Reshaping a minibinder against a Citrobacter Dabb protein

The starting design is a helical, 93-residue minibinder resting against the helices of a Dabb family protein from Citrobacter freundii. All structures and outcomes here are computed, and none has been tested experimentally.

Target: MIRHIVFLSLRKEISKRSVECLMRYFEYVANNVEGCMGFEWGENICNEDVRAGYTHCVVISFRSLIAKETYLILDEHQKLSARLRMAASDIAVADIDVSNVI

Starting binder: QNYFARLLKVIRKYPDLVREAAEEEGDAENFPRMVRELKDDYRGRPSSSSGSMLEIARFLVKVAIRVLKRVGDEEGVRRMEEFLDKIENADYF

Predicted starting complex, target first:
């Protein structure tokens, strides 16, 4: 199982309602992939000095690397990435393999 | 829309031509491992340590295009070129 982790520095101008709409669209795109096992998001609740400016986090669970790569090449994903680039001043990604978790 | 399944079909249908095309693309040494890793991941098998599956797909799609051009499968070429374009233009988030 792959955890696709996306940290977002969302611009302060974006309303809470717009963030929720963005996250629903994010989830919609992820769920177009057969191998999507879960979608989670939340605000970063760390102290300001350790969050490195990232305001929100998204975690998508994929069954396989192919499922994650299929997500990345969806036509809907291009629309999502354009919206994320407009909404966020910075984006960071980590992919972790959790198949061997004790 | 099932690009990985189409890629695997080309590899299965033309095994000798795919091997020759992999030599022409410059990585005959890693070709058998790349195919095995793609098949294992496609079947949901764990523990791919090769890094990016997108890199494996990029190489194998280029190999498939060479083969499909050689056998005159123009629809196959079009589909695999679409796949390569999507791989090359994907954002990582």
């Amino acid at each position: 199982m792959i955890r696709h982790i996306v940290f977002l520095s969302l611009r302060k101008e974006i309303s809470k309602r717009s963030v929720e709409c963005l996250m629903r669209y994010f989830e919609y795109v992820a769920n177009n992939v057969e191998g999507c096992m879960g979608f989670e998001w939340g605000e970063n609740i760390c102290n300001e000095d350790v969050r490195a400016g990232y305001t929100h986090c998204v975690v998508i669970s994929f069954r396989s690397l192919i499922a994650k790569e299929t997500y990345l090449i969806l036509d809907e994903h291009q629309k999502l990435s354009a919206r994320l680039r407009m909404a966020a001043s910075d984006i960071a990604v980590a992919d972790i393999d959790v198949s061997n978790v004790i | 829309q099932n690009y990985f399944a189409r890629l695997l079909k080309v590899i299965r249908k033309y095994p000798d031509l795919v091997r020759e095309a992999a030599e022409e693309e410059g990585d005959a040494e890693n070709f058998p491992r790349m195919v095995r890793e793609l098949k294992d991941d496609y079947r949901g098998r764990p523990s791919s340590s090769s890094g990016s599956m997108l890199e494996i797909a990029r190489f194998l799609v280029k190999v498939a295009i060479r083969v499909l051009k050689r056998v005159g499968d123009e629809e196959g070429v079009r589909r695999m070129e679409e796949f390569l374009d999507k791989i090359e233009n994907a954002d990582y988030f």

The binder's first, third and fourth helices gather around the target's Leu65, Ile66 and Glu69. Its fifth helix meets target Ile73 and Asp75, and its tail reaches target Ser81, Leu84 and Arg85. Each trial makes substitutions in the template, the best binder so far, and is judged against it.

How would Q1S+L54F change the interaction? Binder Gln1 has no steady contact, while Leu54 sits against target Glu69.

Prediction: It would strengthen it, and this becomes the template. Ser1 only grazes target Thr70, but Phe54 spans Glu69, Leu72 and Ile73. Binder residues 52 to 54 gain hydrogen bonds to target Glu69, and Asp41 gains one to Ser64. The larger ring probably helps by covering more hydrophobic surface.

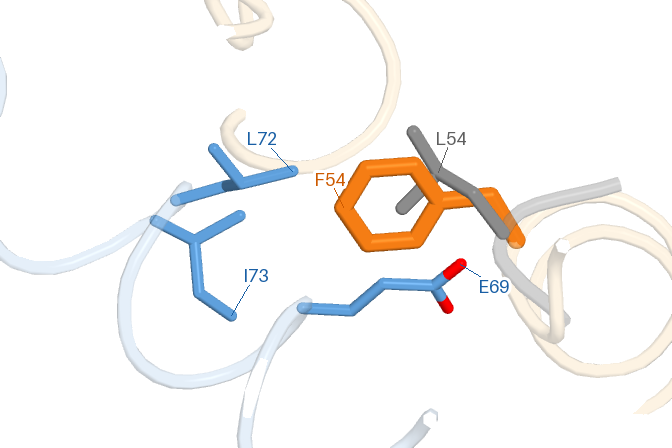
L54F is shown by target Glu69, Leu72 and Ile73, with the old side chain gray, the new one orange and the target blue. Here and below, any dashes link polar atoms that lie close in one sampled model; the discussion ignores those that don't recur across predictions.

Is F4W+M53A a better binder, a worse one, or equivalent? Binder Phe4 touches target Ile66, and Met53 covers Leu65 and Ile66.

Prediction: A worse binder. Trp4 adds a hydrogen bond to target Thr70, but Ala53 loses Ile66, and backbone bonds to Ser64 and Glu69 disappear. Alanine may be too small for this patch.

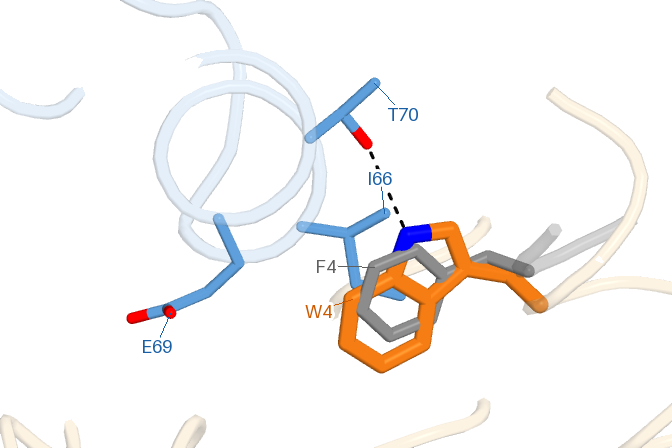
F4W sits beside target Ile66, Glu69 and Thr70.

What's the call on S48G+V61A: keep, cut, or indifferent? Neither the binder's loop residue Ser48 nor its fourth-helix Val61 has a steady target contact.

Prediction: Keep; binding improves, giving a new template. Neither replacement engages the target, so contacts don't explain the gain.

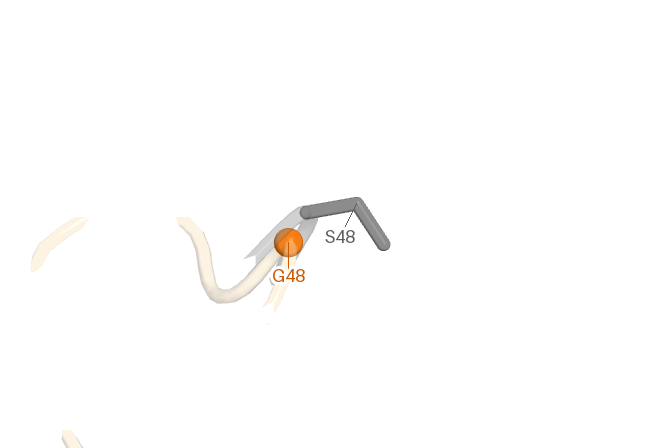
S48G appears with no target residue near enough to draw.

Does Y42I+F93T raise binding? Binder Tyr42 leans on target Ile66. The terminal Phe93 nestles among target Val6, Ser81, Leu84, Arg85 and Ile91, its backbone bonded to Tyr71.

Prediction: It doesn't; it lowers it. Ile42 still meets target Ile66. Thr93 adds a backbone bond to target His4, but of the pocket's packing partners it retains only Ile91. A small polar side chain likely leaves the pocket underfilled.

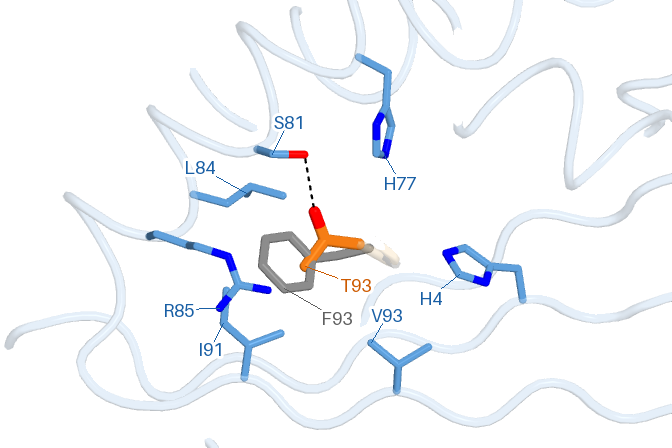
F93T is shown among target His4, Leu84, Arg85 and Ile91.

Could S1M+Y92T give the target a stronger partner? Binder Ser1 has no steady contact, and Tyr92 only brushes target His4, Leu72 and Val93.

Prediction: No, an equivalent one. Met1 stays free and Thr92 brushes the same residues, suggesting the tyrosine ring adds little.

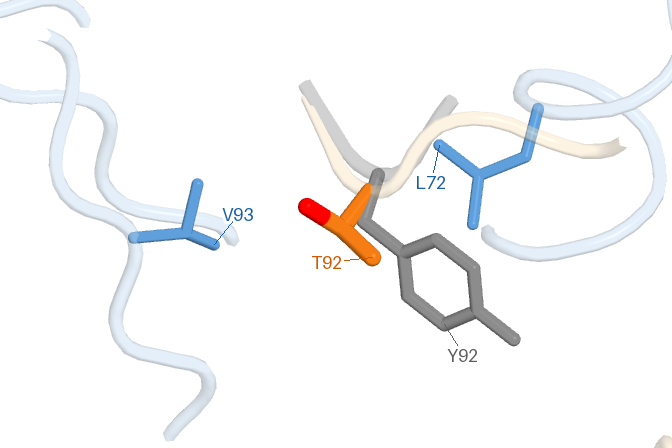
Y92T lies near target Leu72 and Val93.

How would L38I+Y92S change the interaction? Leu38, in the binder's third helix, rests on target Ile66, while Tyr92 skims the surface around Leu72.

Prediction: It likely wouldn't change it. Ile38 touches target Ile66 more lightly, and Ser92 keeps the faint contacts. Position 92 again seems to accept a small, neutral residue.

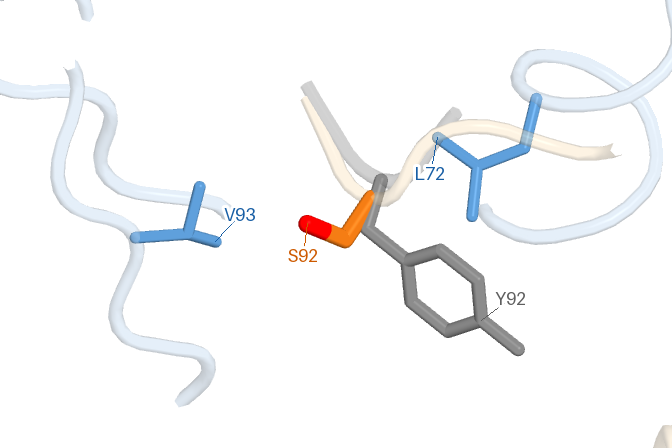
Y92S is drawn with target Leu72 and Val93.

Is F83L+Y92E better, worse, or equivalent? Phe83, in the binder's fifth helix, covers target Ile73, and Tyr92 lightly touches Leu72.

Prediction: A worse binder. Leu83 hardly reaches target Ile73, while Glu92 remains peripheral. Lost packing is a plausible cause, though the new charge could also matter.

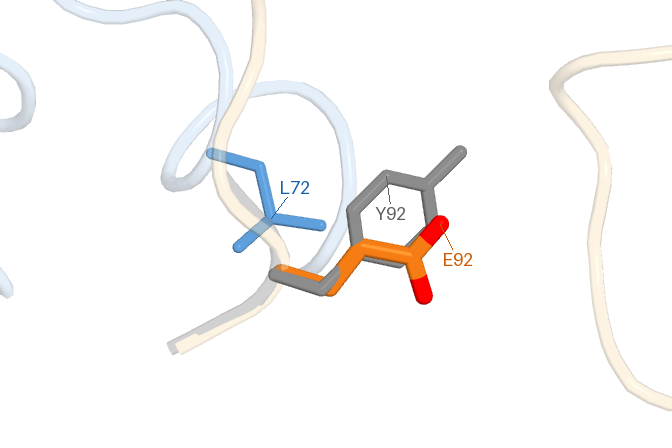
Y92E sits next to target Leu72.

Keep, cut, or indifferent on F4L+F54G? Binder Phe4 contacts target Ile66 and Glu69, and Phe54 lies across Glu69, Leu72 and Ile73.

Prediction: Cut; binding worsens sharply. The model finds no reliable placement for the binder, so new contacts can't be read. Glycine probably both strips away packing and loosens the fourth helix, though Leu4 may share the blame.

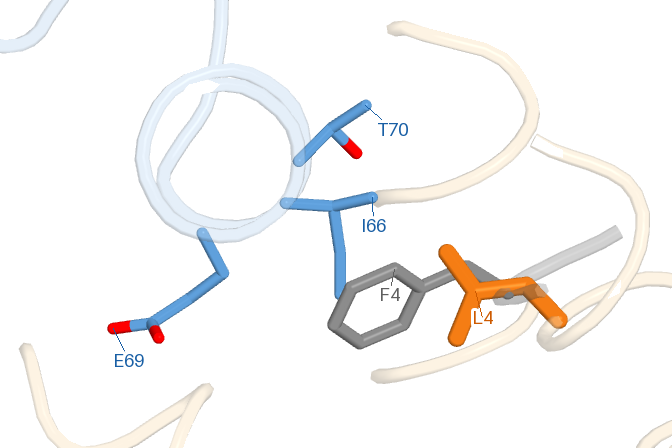
F4L is shown by target Ile66, Glu69 and Thr70.

Does D41Q+Y92H raise binding? Binder Asp41 sits against target Ser64 and hydrogen bonds to the backbone of Leu65 and Ile66. Tyr92 just grazes Leu72 and nearby residues.

Prediction: It doesn't; it lowers it greatly. His92 stays marginal, but Gln41 loses those hydrogen bonds, and binder Leu38 leaves target Ile66. Aspartate's short, charged side chain likely suits the exposed backbone NH groups at the start of the target's helix.

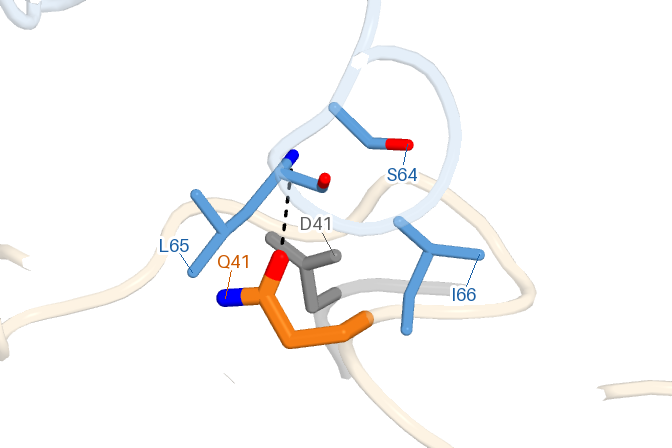
D41Q faces target Ser64, Leu65 and Ile66.

Would D41I+D91H make a stronger partner? Binder Asp41 grips the backbone of target Leu65 and Ile66, while Asp91 bonds to Ser81 and forms a salt bridge with Arg85.

Prediction: No, a much weaker one, with no dependable docked arrangement. Isoleucine's side chain cannot hydrogen bond and histidine lacks the negative charge, so two polar anchors are probably lost together.

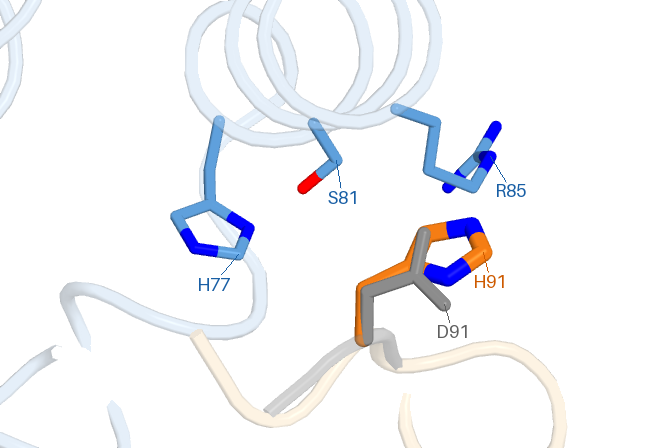
D91H is drawn with target His77, Ser81 and Arg85.

What would L38M+M53L do to the interaction? Binder Leu38 touches target Ile66, and Met53 lies over Leu65 and Ile66.

Prediction: It would weaken it. Leu53 preserves methionine's contacts, while Met38 only skims target Ile66. Since Ile38 loosened similarly without penalty, the fit at 53 may matter, but contacts don't settle it.

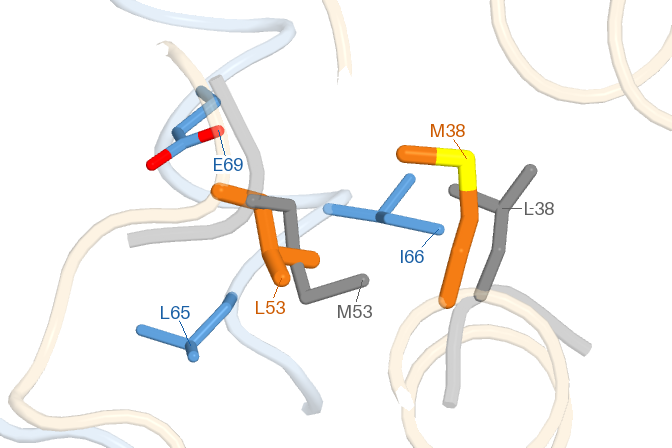
M53L and L38M flank target Leu65, Ile66 and Glu69.

Is M53I+Y92D better, worse, or equivalent? Besides covering target Leu65 and Ile66, binder Met53 bonds to Glu69 through its backbone. Tyr92 makes only glancing contacts.

Prediction: A far worse binder. Ile53 packs against target Leu65 and Glu69 but loses Ile66 and its backbone bond. Binder Gly51 and Ser52 also lose their bonds to target Lys68 and Glu69. Methionine's long, flexible chain may fit best here, although the still peripheral Asp92 could contribute through its charge.

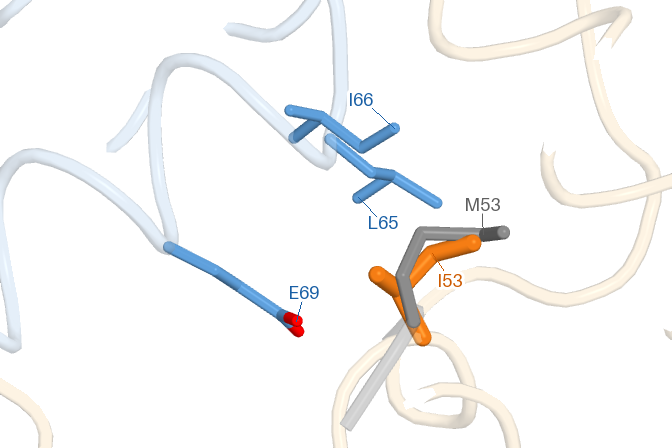
M53I is shown against target Leu65, Ile66 and Glu69.

What's the call on F4H+Y42F? Both of the binder's original rings touch target Ile66, and Phe4 also meets Glu69.

Prediction: Indifferent; binding is flat. Both new rings keep target Ile66, though Glu69 packing is lost at position 4. The tyrosine hydroxyl appears dispensable.

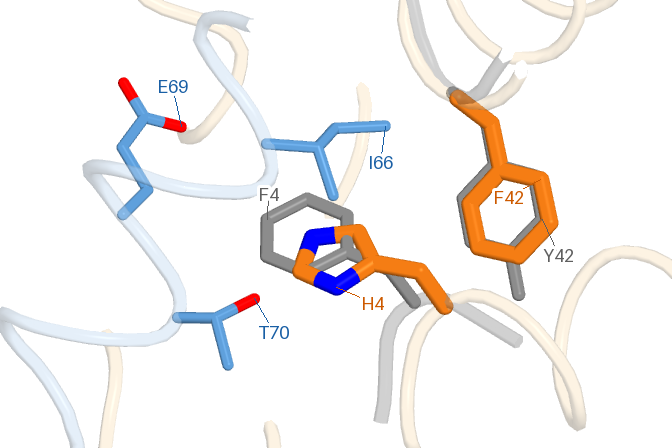
F4H and Y42F appear with target Ile66, Glu69 and Thr70.

Does S1Q+E23R raise binding? Neither binder Ser1 nor the second helix's Glu23 has a steady target contact.

Prediction: It doesn't; binding is flat. Gln1 brushes target Leu74 and Asp75, and Arg23 stays clear. Restoring glutamine at no apparent cost suggests L54F drove the first trial's gain.

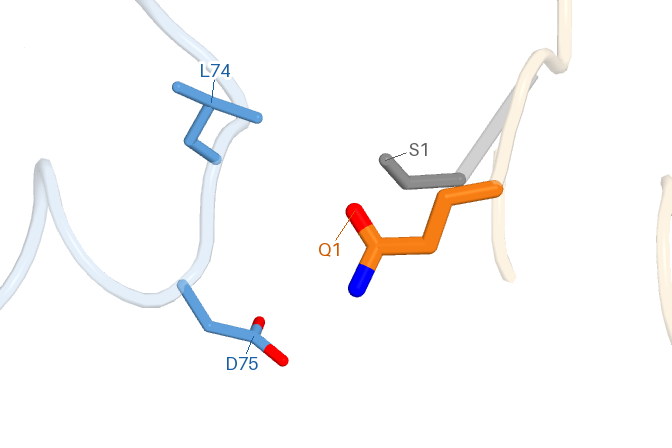
S1Q lies near target Leu74 and Asp75.

Could F4Y+D41E give the target a stronger partner? Binder Phe4 rests on target Ile66 and Glu69, and Asp41 bonds to the backbone of both Leu65 and Ile66.

Prediction: No, a far weaker one. Tyr4 gains a hydrogen bond to target Glu69, but Glu41 bonds only to Leu65, and binder Leu38 again leaves Ile66. Glutamate keeps the charge, so length probably matters too.

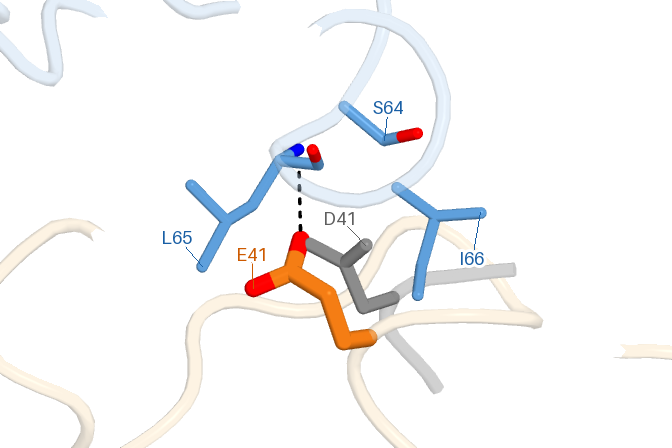
D41E is drawn beside target Ser64, Leu65 and Ile66.

How would R43Y+S52D change the interaction? Binder Arg43 has no steady contact, while Ser52, in the loop before the fourth helix, hydrogen bonds to target Glu69.

Prediction: It would weaken it. Tyr43 stays off the target, Asp52 loses the bond, and binder Gly51 releases target Lys68. Placing one carboxylate beside another likely causes repulsion.

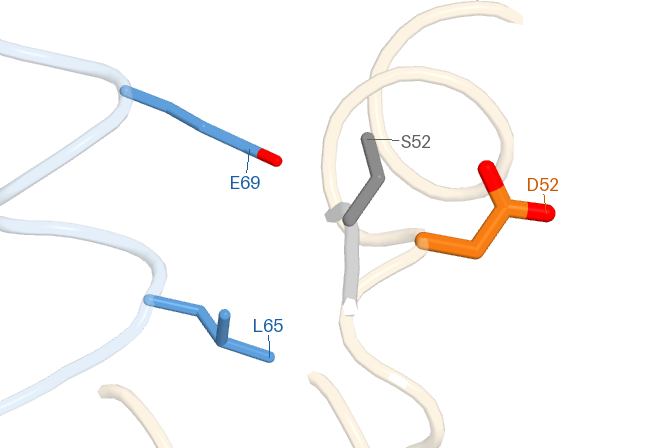
S52D sits by target Leu65 and Glu69.

Is S49V+F93L better, worse, or equivalent? The binder's loop residue Ser49 grazes target Leu65, and Phe93 occupies the pocket around Leu84 and Ile91.

Prediction: A better binder, and the new template. Val49 settles onto target Leu65. Leu93 gives up target Val6 but keeps the other pocket contacts and adds a backbone bond to His4, while binder Asp91 loses its bond to Ser81. Thr93 also bonded to target His4, so hydrophobic packing at either changed position may be the difference.

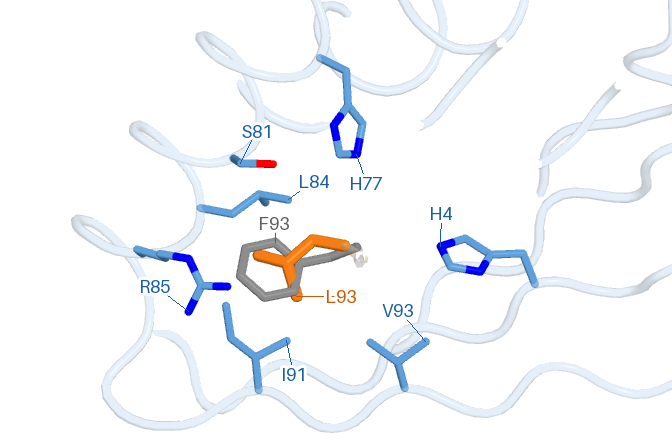
F93L is shown among target His4, Leu84, Arg85 and Ile91.

This last template is the overall best. It carries Q1S+S48G+S49V+L54F+V61A+F93L and is predicted to bind far better than the start, with a confidently modelled interface.

Final binder: SNYFARLLKVIRKYPDLVREAAEEEGDAENFPRMVRELKDDYRGRPSGVSGSMFEIARFLAKVAIRVLKRVGDEEGVRRMEEFLDKIENADYL

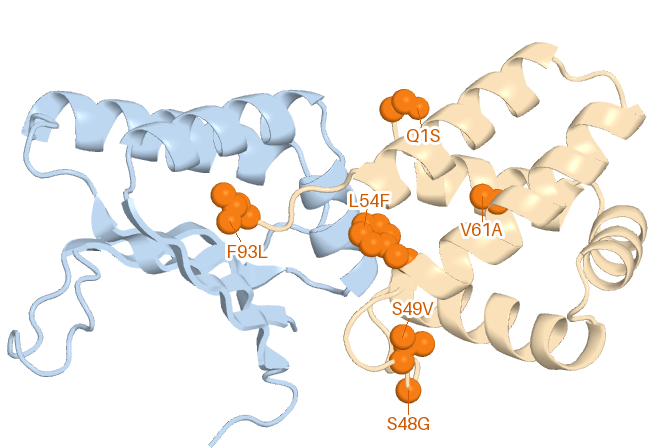
The final complex shows the target in pale blue, the binder in pale orange and the substituted side chains as orange spheres.

Because substitutions came in pairs, individual preferences remain inferences. The predictions favor hydrophobic cover for target Leu65 and Ile66, from binder Met53 and Val49, supported by Leu38 and rings at 4 and 42. They favor binder Phe54 and Phe83 over target Ile73, and a sizeable hydrophobic residue such as Leu93 in the pocket by target Leu84 and Ile91.

The favored polar anchors are binder Asp41 against the backbone of target Leu65 and Ile66, Ser52 against Glu69, and Asp91 against Arg85. Binder positions 1 and 23 look tolerant, and 92 accepts serine or threonine. The predictions argue against replacing Asp41 or Met53, shrinking Phe54 or Phe83, putting a small polar residue at 93, or bringing negative charge up to the target's Glu69.